Q: The target is a DUF6894 family protein from Sphingomonas sp., possibly just one domain of it: MKRYHFKTDEQSDVKGVRLADLAAVKCEAGKVAASILCAAADEVWQRCEWTVTVTDDFGVKVLELRIVATEGPAAA

The starting binder is a nanobody, numbered sequentially along its chain: QVQLVESGGGSVQAGGSLRLSCAASGMTSSINSMGWFRQAPGKEREGVAALDTGDGDTYYADSVKGRFTVSLDNAKNTVYLQMNSLKPEDTALYYCAATRIYFPYDPLDEDRYNYWGQGTQVTVSA

The predicted pose of the binder on its target:
């Protein structure tokens, strides 16, 4: 099928991976995001926003998934 | 951040064995996968063995299957590469790699990993 390139702020230039359809792309993007949330308590709250970007072989954006973390007033 | 330090390299005769270690430090509780790569002079770096830290699944390049074993000591945050039946063509600079974030790439693909050690030399003489 088509090749897709999954990136975050910590990932650069990648060869990509072939996936069957957009549903598969969304599923894999969700797994990337879940790994950020599981792994990154130290960084998610420091950055406030984390972005997973998926592009095609031409660099055209296919989708973007944003994770936004905000501390409420009770954290002060 | 994750920092990786390889050790255990050295010189050995063909047929011999070596055990490489890669000690991870920093924010290691979130490491998703670890792997071993190697680069011989004048060649591209290639994946050798990898391990998923969650389920313990392991992956090997065809050239090392049956001879190399990757394993993890969770208590020490250390991954090992046991290399048996070494051949001169195994001579290379061996790198440890890790990632905290899942990416949908092959476990032996460099693009899966964003933390790298500086490497340890393995030399196998005929």
């Amino acid at each position: 099928m088509k090749r897709y390139h999954f990136k975050t702020d910590e990932q650069s230039d990648v060869k990509g991976v072939r996936l069957a359809d957009l549903a598969a792309v969304k599923c894999e993007a969700g797994k990337v995001a879940a790994s950020i949330l599981c792994a990154a308590a130290d960084e998610v709250w420091q950055r406030c926003e984390w972005t997973v970007t998926v592009t095609d072989d031409f660099g055209v954006k296919v989708l973007e998934l944003r994770i936004v973390a905000t501390e409420g007033p009770a954290a002060a | 951040q994750v920092q990786l330090v390889e050790s255990g390299g050295g010189s050995v005769q063909a047929g011999g064995s070596l055990r490489l270690s890669c000690a991870a430090s920093g924010m290691t509780s979130s490491i998703n996968s670890m792997g071993w790569f190697r680069q011989a002079p004048g060649k591209e770096r290639e994946g050798v063995a990898a391990l998923d830290t969650g389920d313990g699944d392991t992956y090997y390049a065809d050239s090392v299957k049956g001879r190399f074993t990757v394993s993890l000591d969770n208590a020490k945050n250390t991954v090992y590469l046991q290399m048996n039946s070494l051949k001169p063509e195994d001579t290379a600079l061996y790198y440890c790699a890790a990632t905290r974030i899942y990416f949908p790439y092959d476990p032996l693909d460099e693009d899966r990993y964003n933390y790298w050690g500086q490497g340890t030399q393995v030399t196998v003489s005929a």

Where do they meet?

A: The site combines helical target residues from E28 to E43, strand residues F6, V17 and W50, and a loop from T8 to G16. The binder mostly uses CDR3, with help from CDR1 and framework residue Q1. All structures and outcomes here are computed predictions, untested by experiment.

Q: The first mutant is S30Q+Y115L. Binder S30, in CDR1, rests on target A39 and hydrogen-bonds to its backbone, while Y115, in CDR3, has no steady contact. Is complex formation favoured or disfavoured?

A: Neither, by prediction, so the start remains the working design. Q30 still touches A39 without the hydrogen bond, which suggests that bond is dispensable. L115 makes no lasting contact.

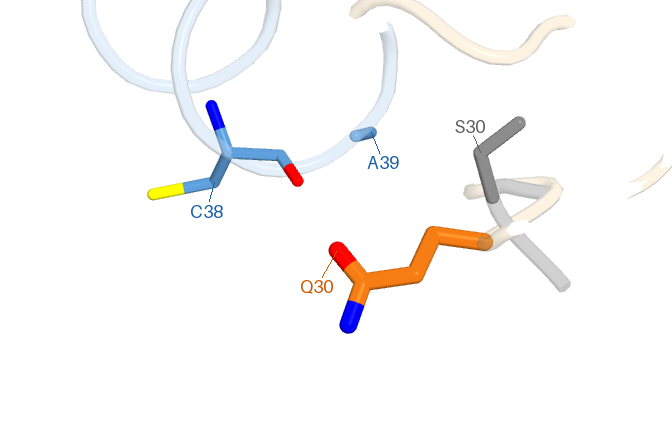
S30Q beside target C38 and A39, with the old side chain gray, the new one orange and target residues blue. Each close-up shows one of several predicted models, with close polar atoms joined by dashes; the description keeps to bonds found in a majority of the models.

Q: In CDR3, P104 packs against target F6, V17 and E28, and D111 touches target V14 and hydrogen-bonds to the K15 backbone. What is your best estimate for P104A+D111E?

A: It weakens binding greatly, by this estimate, and no reliable pose emerges. Losing proline may loosen the loop, or the longer glutamate may fit poorly, but the two effects can't be separated.

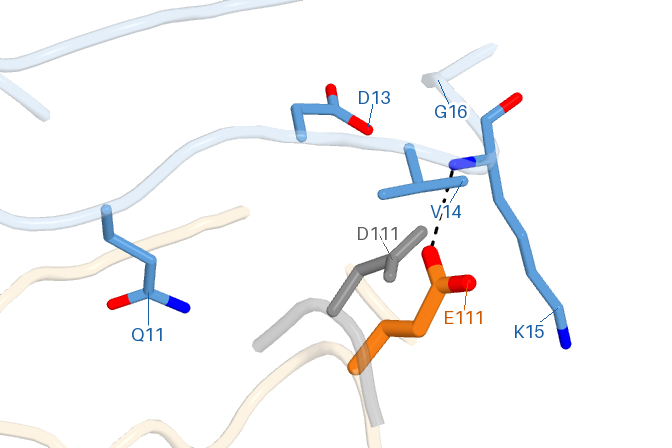
D111E with target Q11 and D13 to G16.

Q: Binder Y102, in CDR3, hydrogen-bonds to target E28, lies against K31 and V32, and bonds through its backbone to S35. Would Y102F make a stronger or weaker binder?

A: Much weaker, the prediction says. F102 keeps the packing and the backbone bond, and binder D109 gains packing on target K15, but the bond to E28 is gone. Since only a hydroxyl is removed, that bond probably matters a great deal.

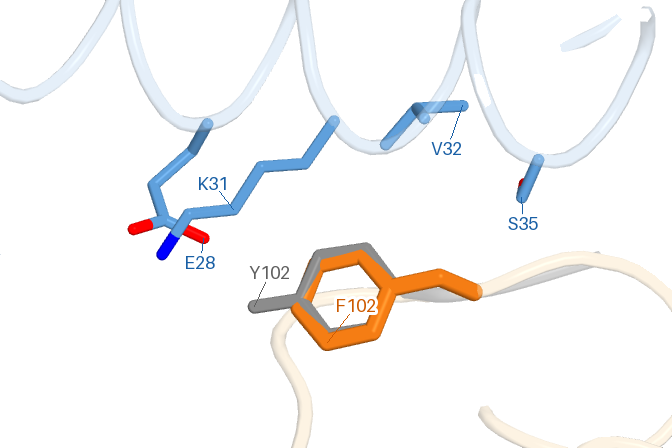
Y102F with target E28, K31, V32 and S35.

Q: Which direction does binding move if that same tyrosine becomes leucine, Y102L?

A: Steeply downward in the prediction, with no dependable pose. Leucine offers neither a hydroxyl for target E28 nor a flat ring for K31 and V32, so greasiness alone seems insufficient.

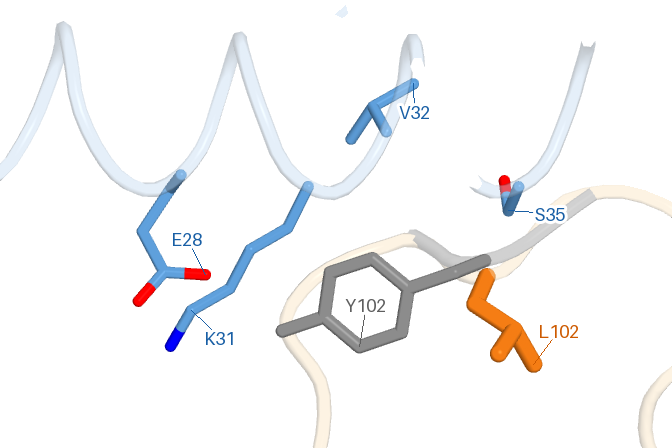
Y102L with target E28, K31, V32 and S35.

Q: Binder Y105, in CDR3, hydrogen-bonds to the backbone of target F6 and lies on V14, G16 and V17, while D111 holds V14 and K15. How would you categorise Y105L+D111N?

A: As strongly affinity-reducing, by prediction. The binder shifts, leaving L105 grazing target D13 and G16, and N111 grazing Q11 and K15. The grip on the target loop appears to slip, though either swap could be responsible.

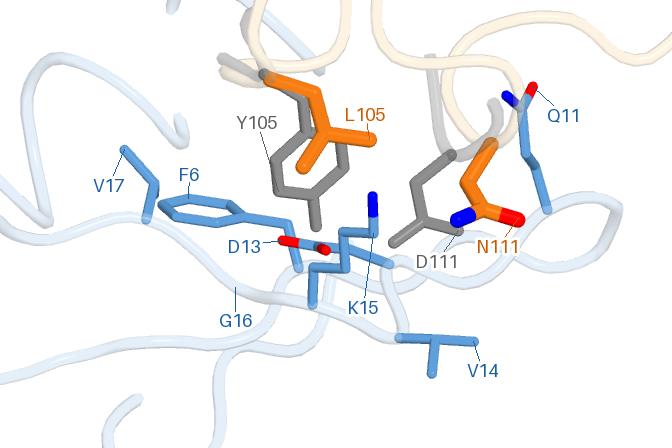
Y105L+D111N with target F6, Q11 and D13 to V17.

Q: S30 sits on target A39, and F103, in CDR3, packs against target T8, Q11 and V32. Does S30E+F103K favour or disfavour the complex?

A: The complex is predicted to be heavily disfavoured, and its pose is uncertain. Lysine puts a charge where a ring was packed, and glutamate may approach the acidic target D42 and E43. Either could be costly.

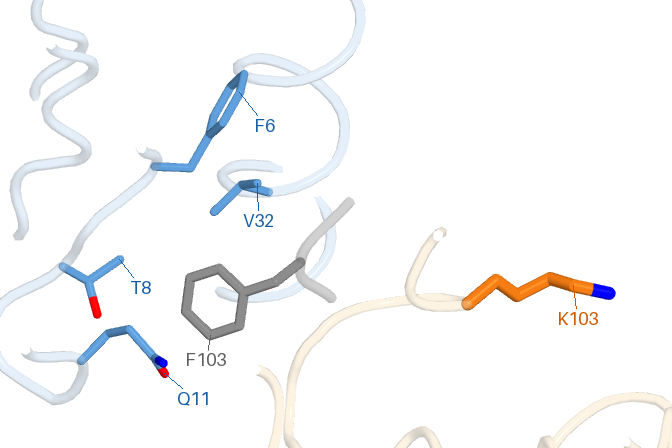
F103K, laid onto the working design's pose, with target F6, T8, Q11 and V32.

Q: Does S30M, again replacing the serine on target A39, strengthen, weaken or preserve binding?

A: It preserves it, by this estimate, and the working design stays. M30 touches A39 without a hydrogen bond, as glutamine does, while binder Y105 loses contact with target V14. Position 30 looks tolerant of longer neutral side chains.

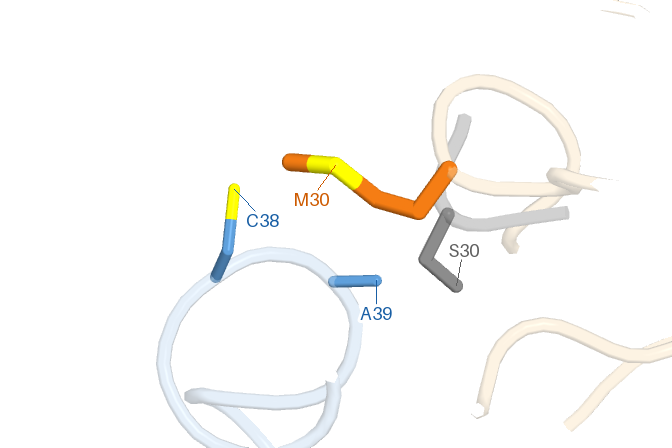
S30M with target C38 and A39.

Q: In CDR3, R100 forms salt bridges with target D42 and E43 and hydrogen-bonds to the A39 backbone, whereas N114 has no steady partner. Is R100Y+N114Y a stronger or weaker binder?

A: Far weaker, as modelled, with no trustworthy pose. Removing a positive charge from an acidic patch is a plausible cause, but the bulky tyrosine at 114 may contribute.

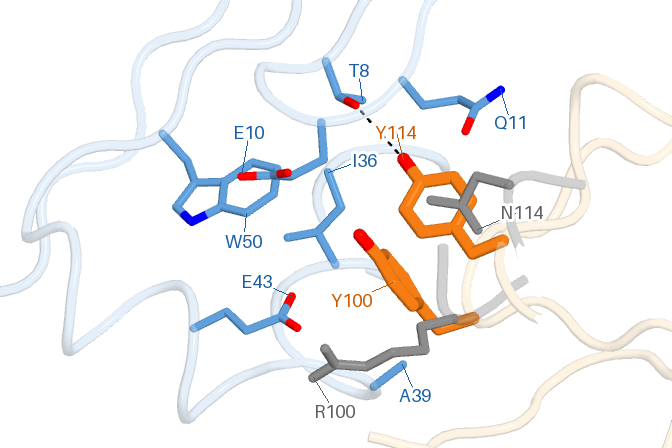
R100Y+N114Y with target T8, E10, Q11, I36, A39, E43 and W50.

Q: Which way does binding move with N114L, at that same unpartnered asparagine?

A: Upward, by prediction, and this mutant becomes the working design. L114 packs against target Q11. Even a polar residue has carbon atoms to lean on, and leucine probably adds buried surface there.

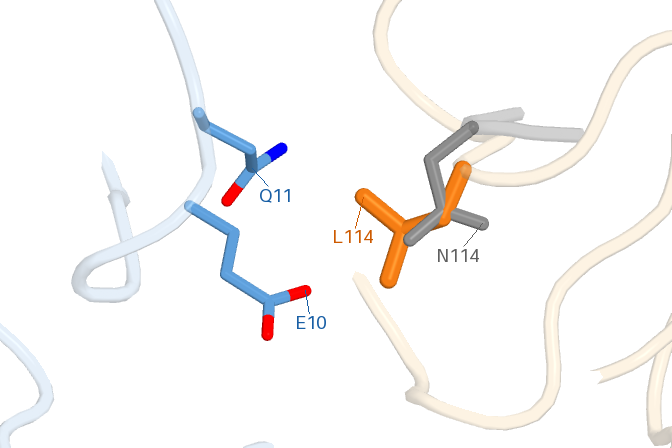
N114L with target E10 and Q11.

Q: Y102 still bonds to target E28 and S35 and rests on K31 and V32. Y105 bonds to the F6 backbone and covers F6, V14, G16 and V17. What category fits Y102H+Y105N?

A: Sharply affinity-reducing, as computed. H102 keeps K31 and S35 but loses E28 and V32, while N105 bonds to target D13 and touches V17. Binder D111 also ends up near the like charge of D13. The lost E28 bond echoes Y102F, though this pair can't establish the cause.

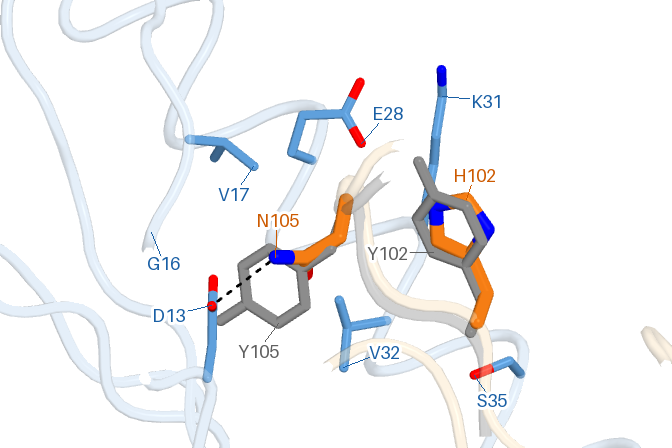
Y102H+Y105N with target D13, G16, V17, E28, K31, V32 and S35.

Q: Is complex formation favoured by Y102K, which puts a positive charge in place of the tyrosine bonded to target E28?

A: It is predicted to be disfavoured, though less severely than with the other swaps here. K102 forms no salt bridge to E28 and keeps only the backbone bond to S35. Elsewhere, binder R100 loses its bond to target A39, while F103 gains F6 and D111 pairs with K15, perhaps softening the loss.

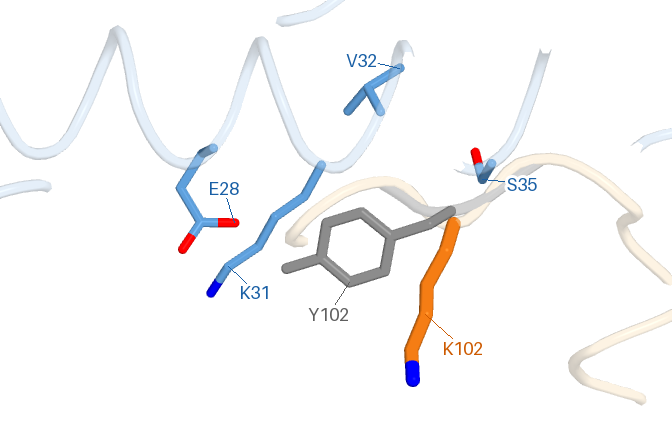
Y102K with target E28, K31, V32 and S35.

Q: What is your estimate for F103I, replacing the ring that lies against target T8, Q11 and V32?

A: A large weakening is predicted. I103 keeps only Q11, and binder I101 loses target W50 as other CDR3 contacts rearrange. The shorter, branched side chain probably can't span the gap between the target's loop and helix.

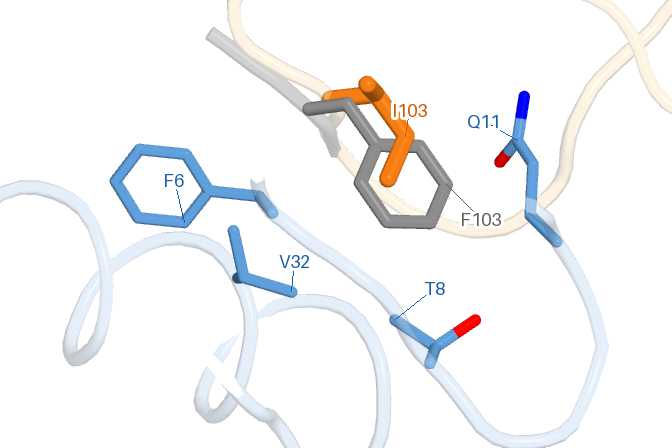
F103I with target F6, T8, Q11 and V32.

Q: Binder I101, in CDR3, packs against target I36 and W50, and Y115 now brushes target E43. Would you call I101L+Y115L stronger or weaker?

A: Much weaker in the prediction, with no convincing pose. Y115L is tolerated in the earlier pairing with S30Q, so suspicion falls on I101L, without proof. Leucine branches farther from the backbone and may fit this hydrophobic spot badly.

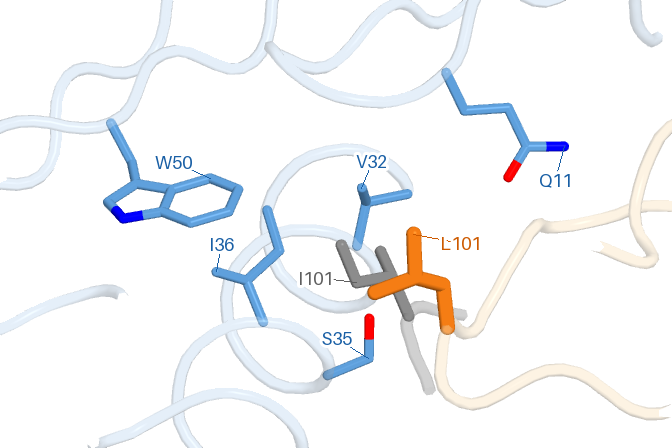
I101L with target Q11, V32, S35, I36 and W50.

Q: Y105 has its hydrogen bond and packing around target F6 and V14 to V17, and D109, in CDR3, forms a salt bridge with target K15. Where does binding go with Y105A+D109T?

A: Upward, as predicted, so both swaps join N114L in the working design. Neither new residue has a steady contact, but the pose shifts. Binder R100 gains a salt bridge to target E10, I101 packs on S35 and Y102 on E28. Meanwhile R100 lets go of A39 and A40, and P104 of V17. Smaller side chains may let CDR3 settle differently, though neither swap can be credited alone.

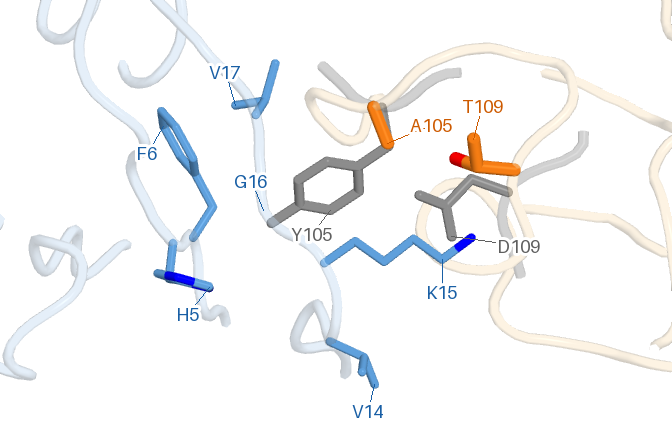
Y105A+D109T with target H5, F6 and V14 to V17.

Q: In this pose, R112, in CDR3, bonds through its backbone to target Q11, and Y115 grazes target E10. How do you categorise R112F+Y115I?

A: Strongly affinity-reducing, by prediction. F112 keeps the backbone bond and I115 has no stable contact. Binder S29 loses target A39 as S30 takes up packing there, and I101 loses S35. These modest changes don't clearly explain so large a drop.

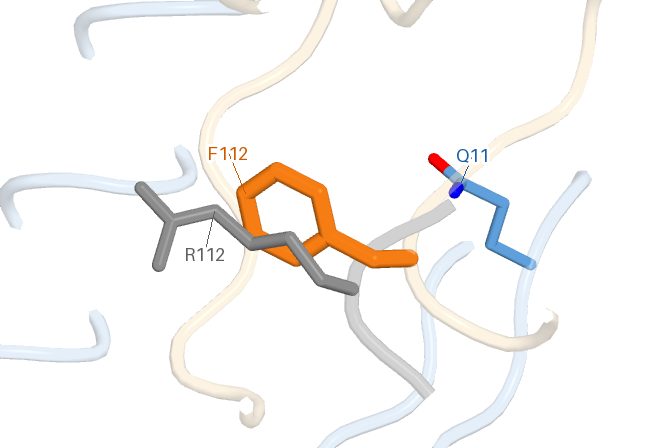
R112F with target Q11.

Q: S29, in CDR1, touches target A39 and bonds to its backbone, while I101 packs against S35, I36 and W50. Does S29N+I101V favour or disfavour formation?

A: Neither; predicted formation is about the same, and the swaps aren't kept. N29 loses its hold on A39, and V101 keeps S35 and I36 but not W50. Valine shares isoleucine's branching next to the backbone, which may preserve the fit.

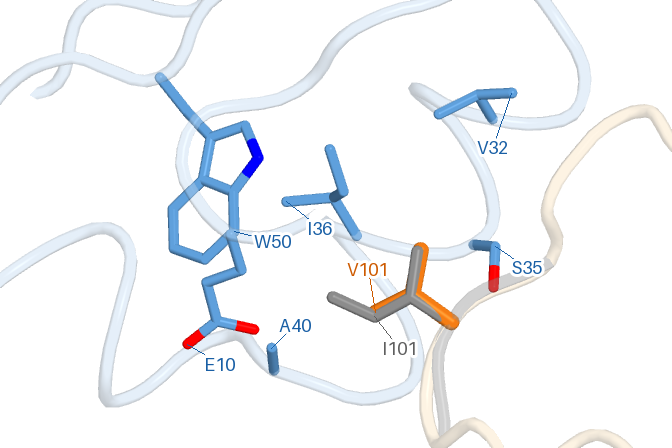
I101V with target E10, V32, S35, I36, A40 and W50.

Q: Y113, in CDR3, only skims target Q11. Does Y113H strengthen, weaken or preserve binding?

A: It preserves it, by this estimate, leaving the working design unchanged. H113 skims Q11 too, so this side chain probably contributes little to the interface.

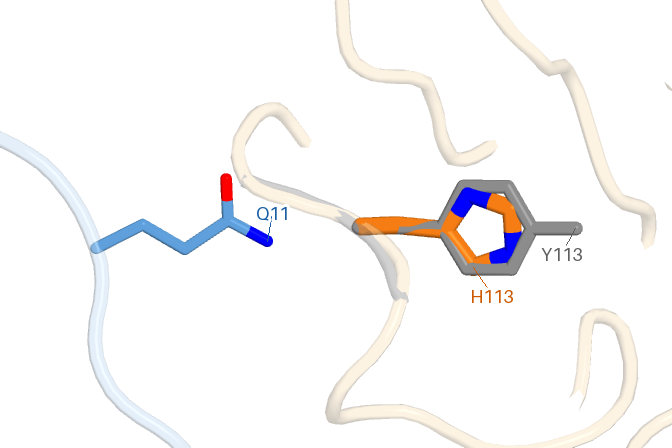
Y113H with target Q11.

Q: Which design comes out best overall?

A: The one carrying Y105A+D109T+N114L, which has a confidently modelled interface and is predicted to bind better than the start: QVQLVESGGGSVQAGGSLRLSCAASGMTSSINSMGWFRQAPGKEREGVAALDTGDGDTYYADSVKGRFTVSLDNAKNTVYLQMNSLKPEDTALYYCAATRIYFPADPLTEDRYLYWGQGTQVTVSA

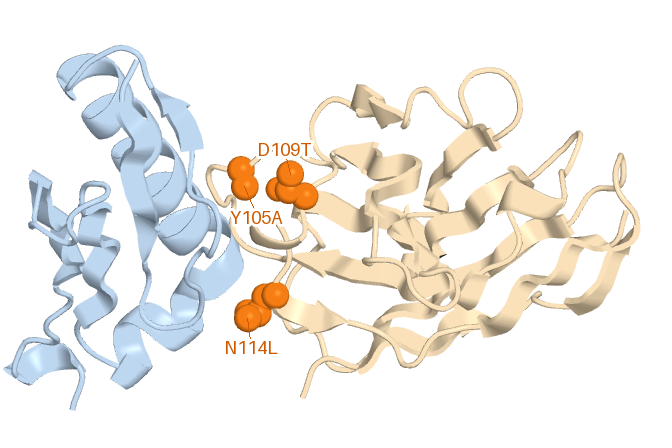
The final complex, with the target pale blue, the binder pale orange and side chains that differ from the start as orange spheres.

Q: What does this target want from a binder?

A: The predictions favour an interface carried by CDR3 positions 100 to 104. Tyrosine at 102 has the clearest support, with its hydroxyl on target E28 and its ring on K31 and V32. Phenylalanine is favoured at 103, where it ends up against target F6 and Q11 to D13. Paired swaps suggest, less firmly, arginine at 100 for target E10 and E43, isoleucine or valine at 101 for S35 and I36, and proline at 104 for F6, E28 and V32.

Along the target loop, the predictions favour leucine at 114 against E10 and Q11, and keeping D111 and R112, which make backbone hydrogen bonds there. Alanine at 105 and threonine at 109 are favoured as a pair. Positions 29, 30 and 113 look more forgiving. The main things to avoid are removing the hydroxyl at 102 or the ring at 103, and assuming that a similar side chain will fit this core equally well.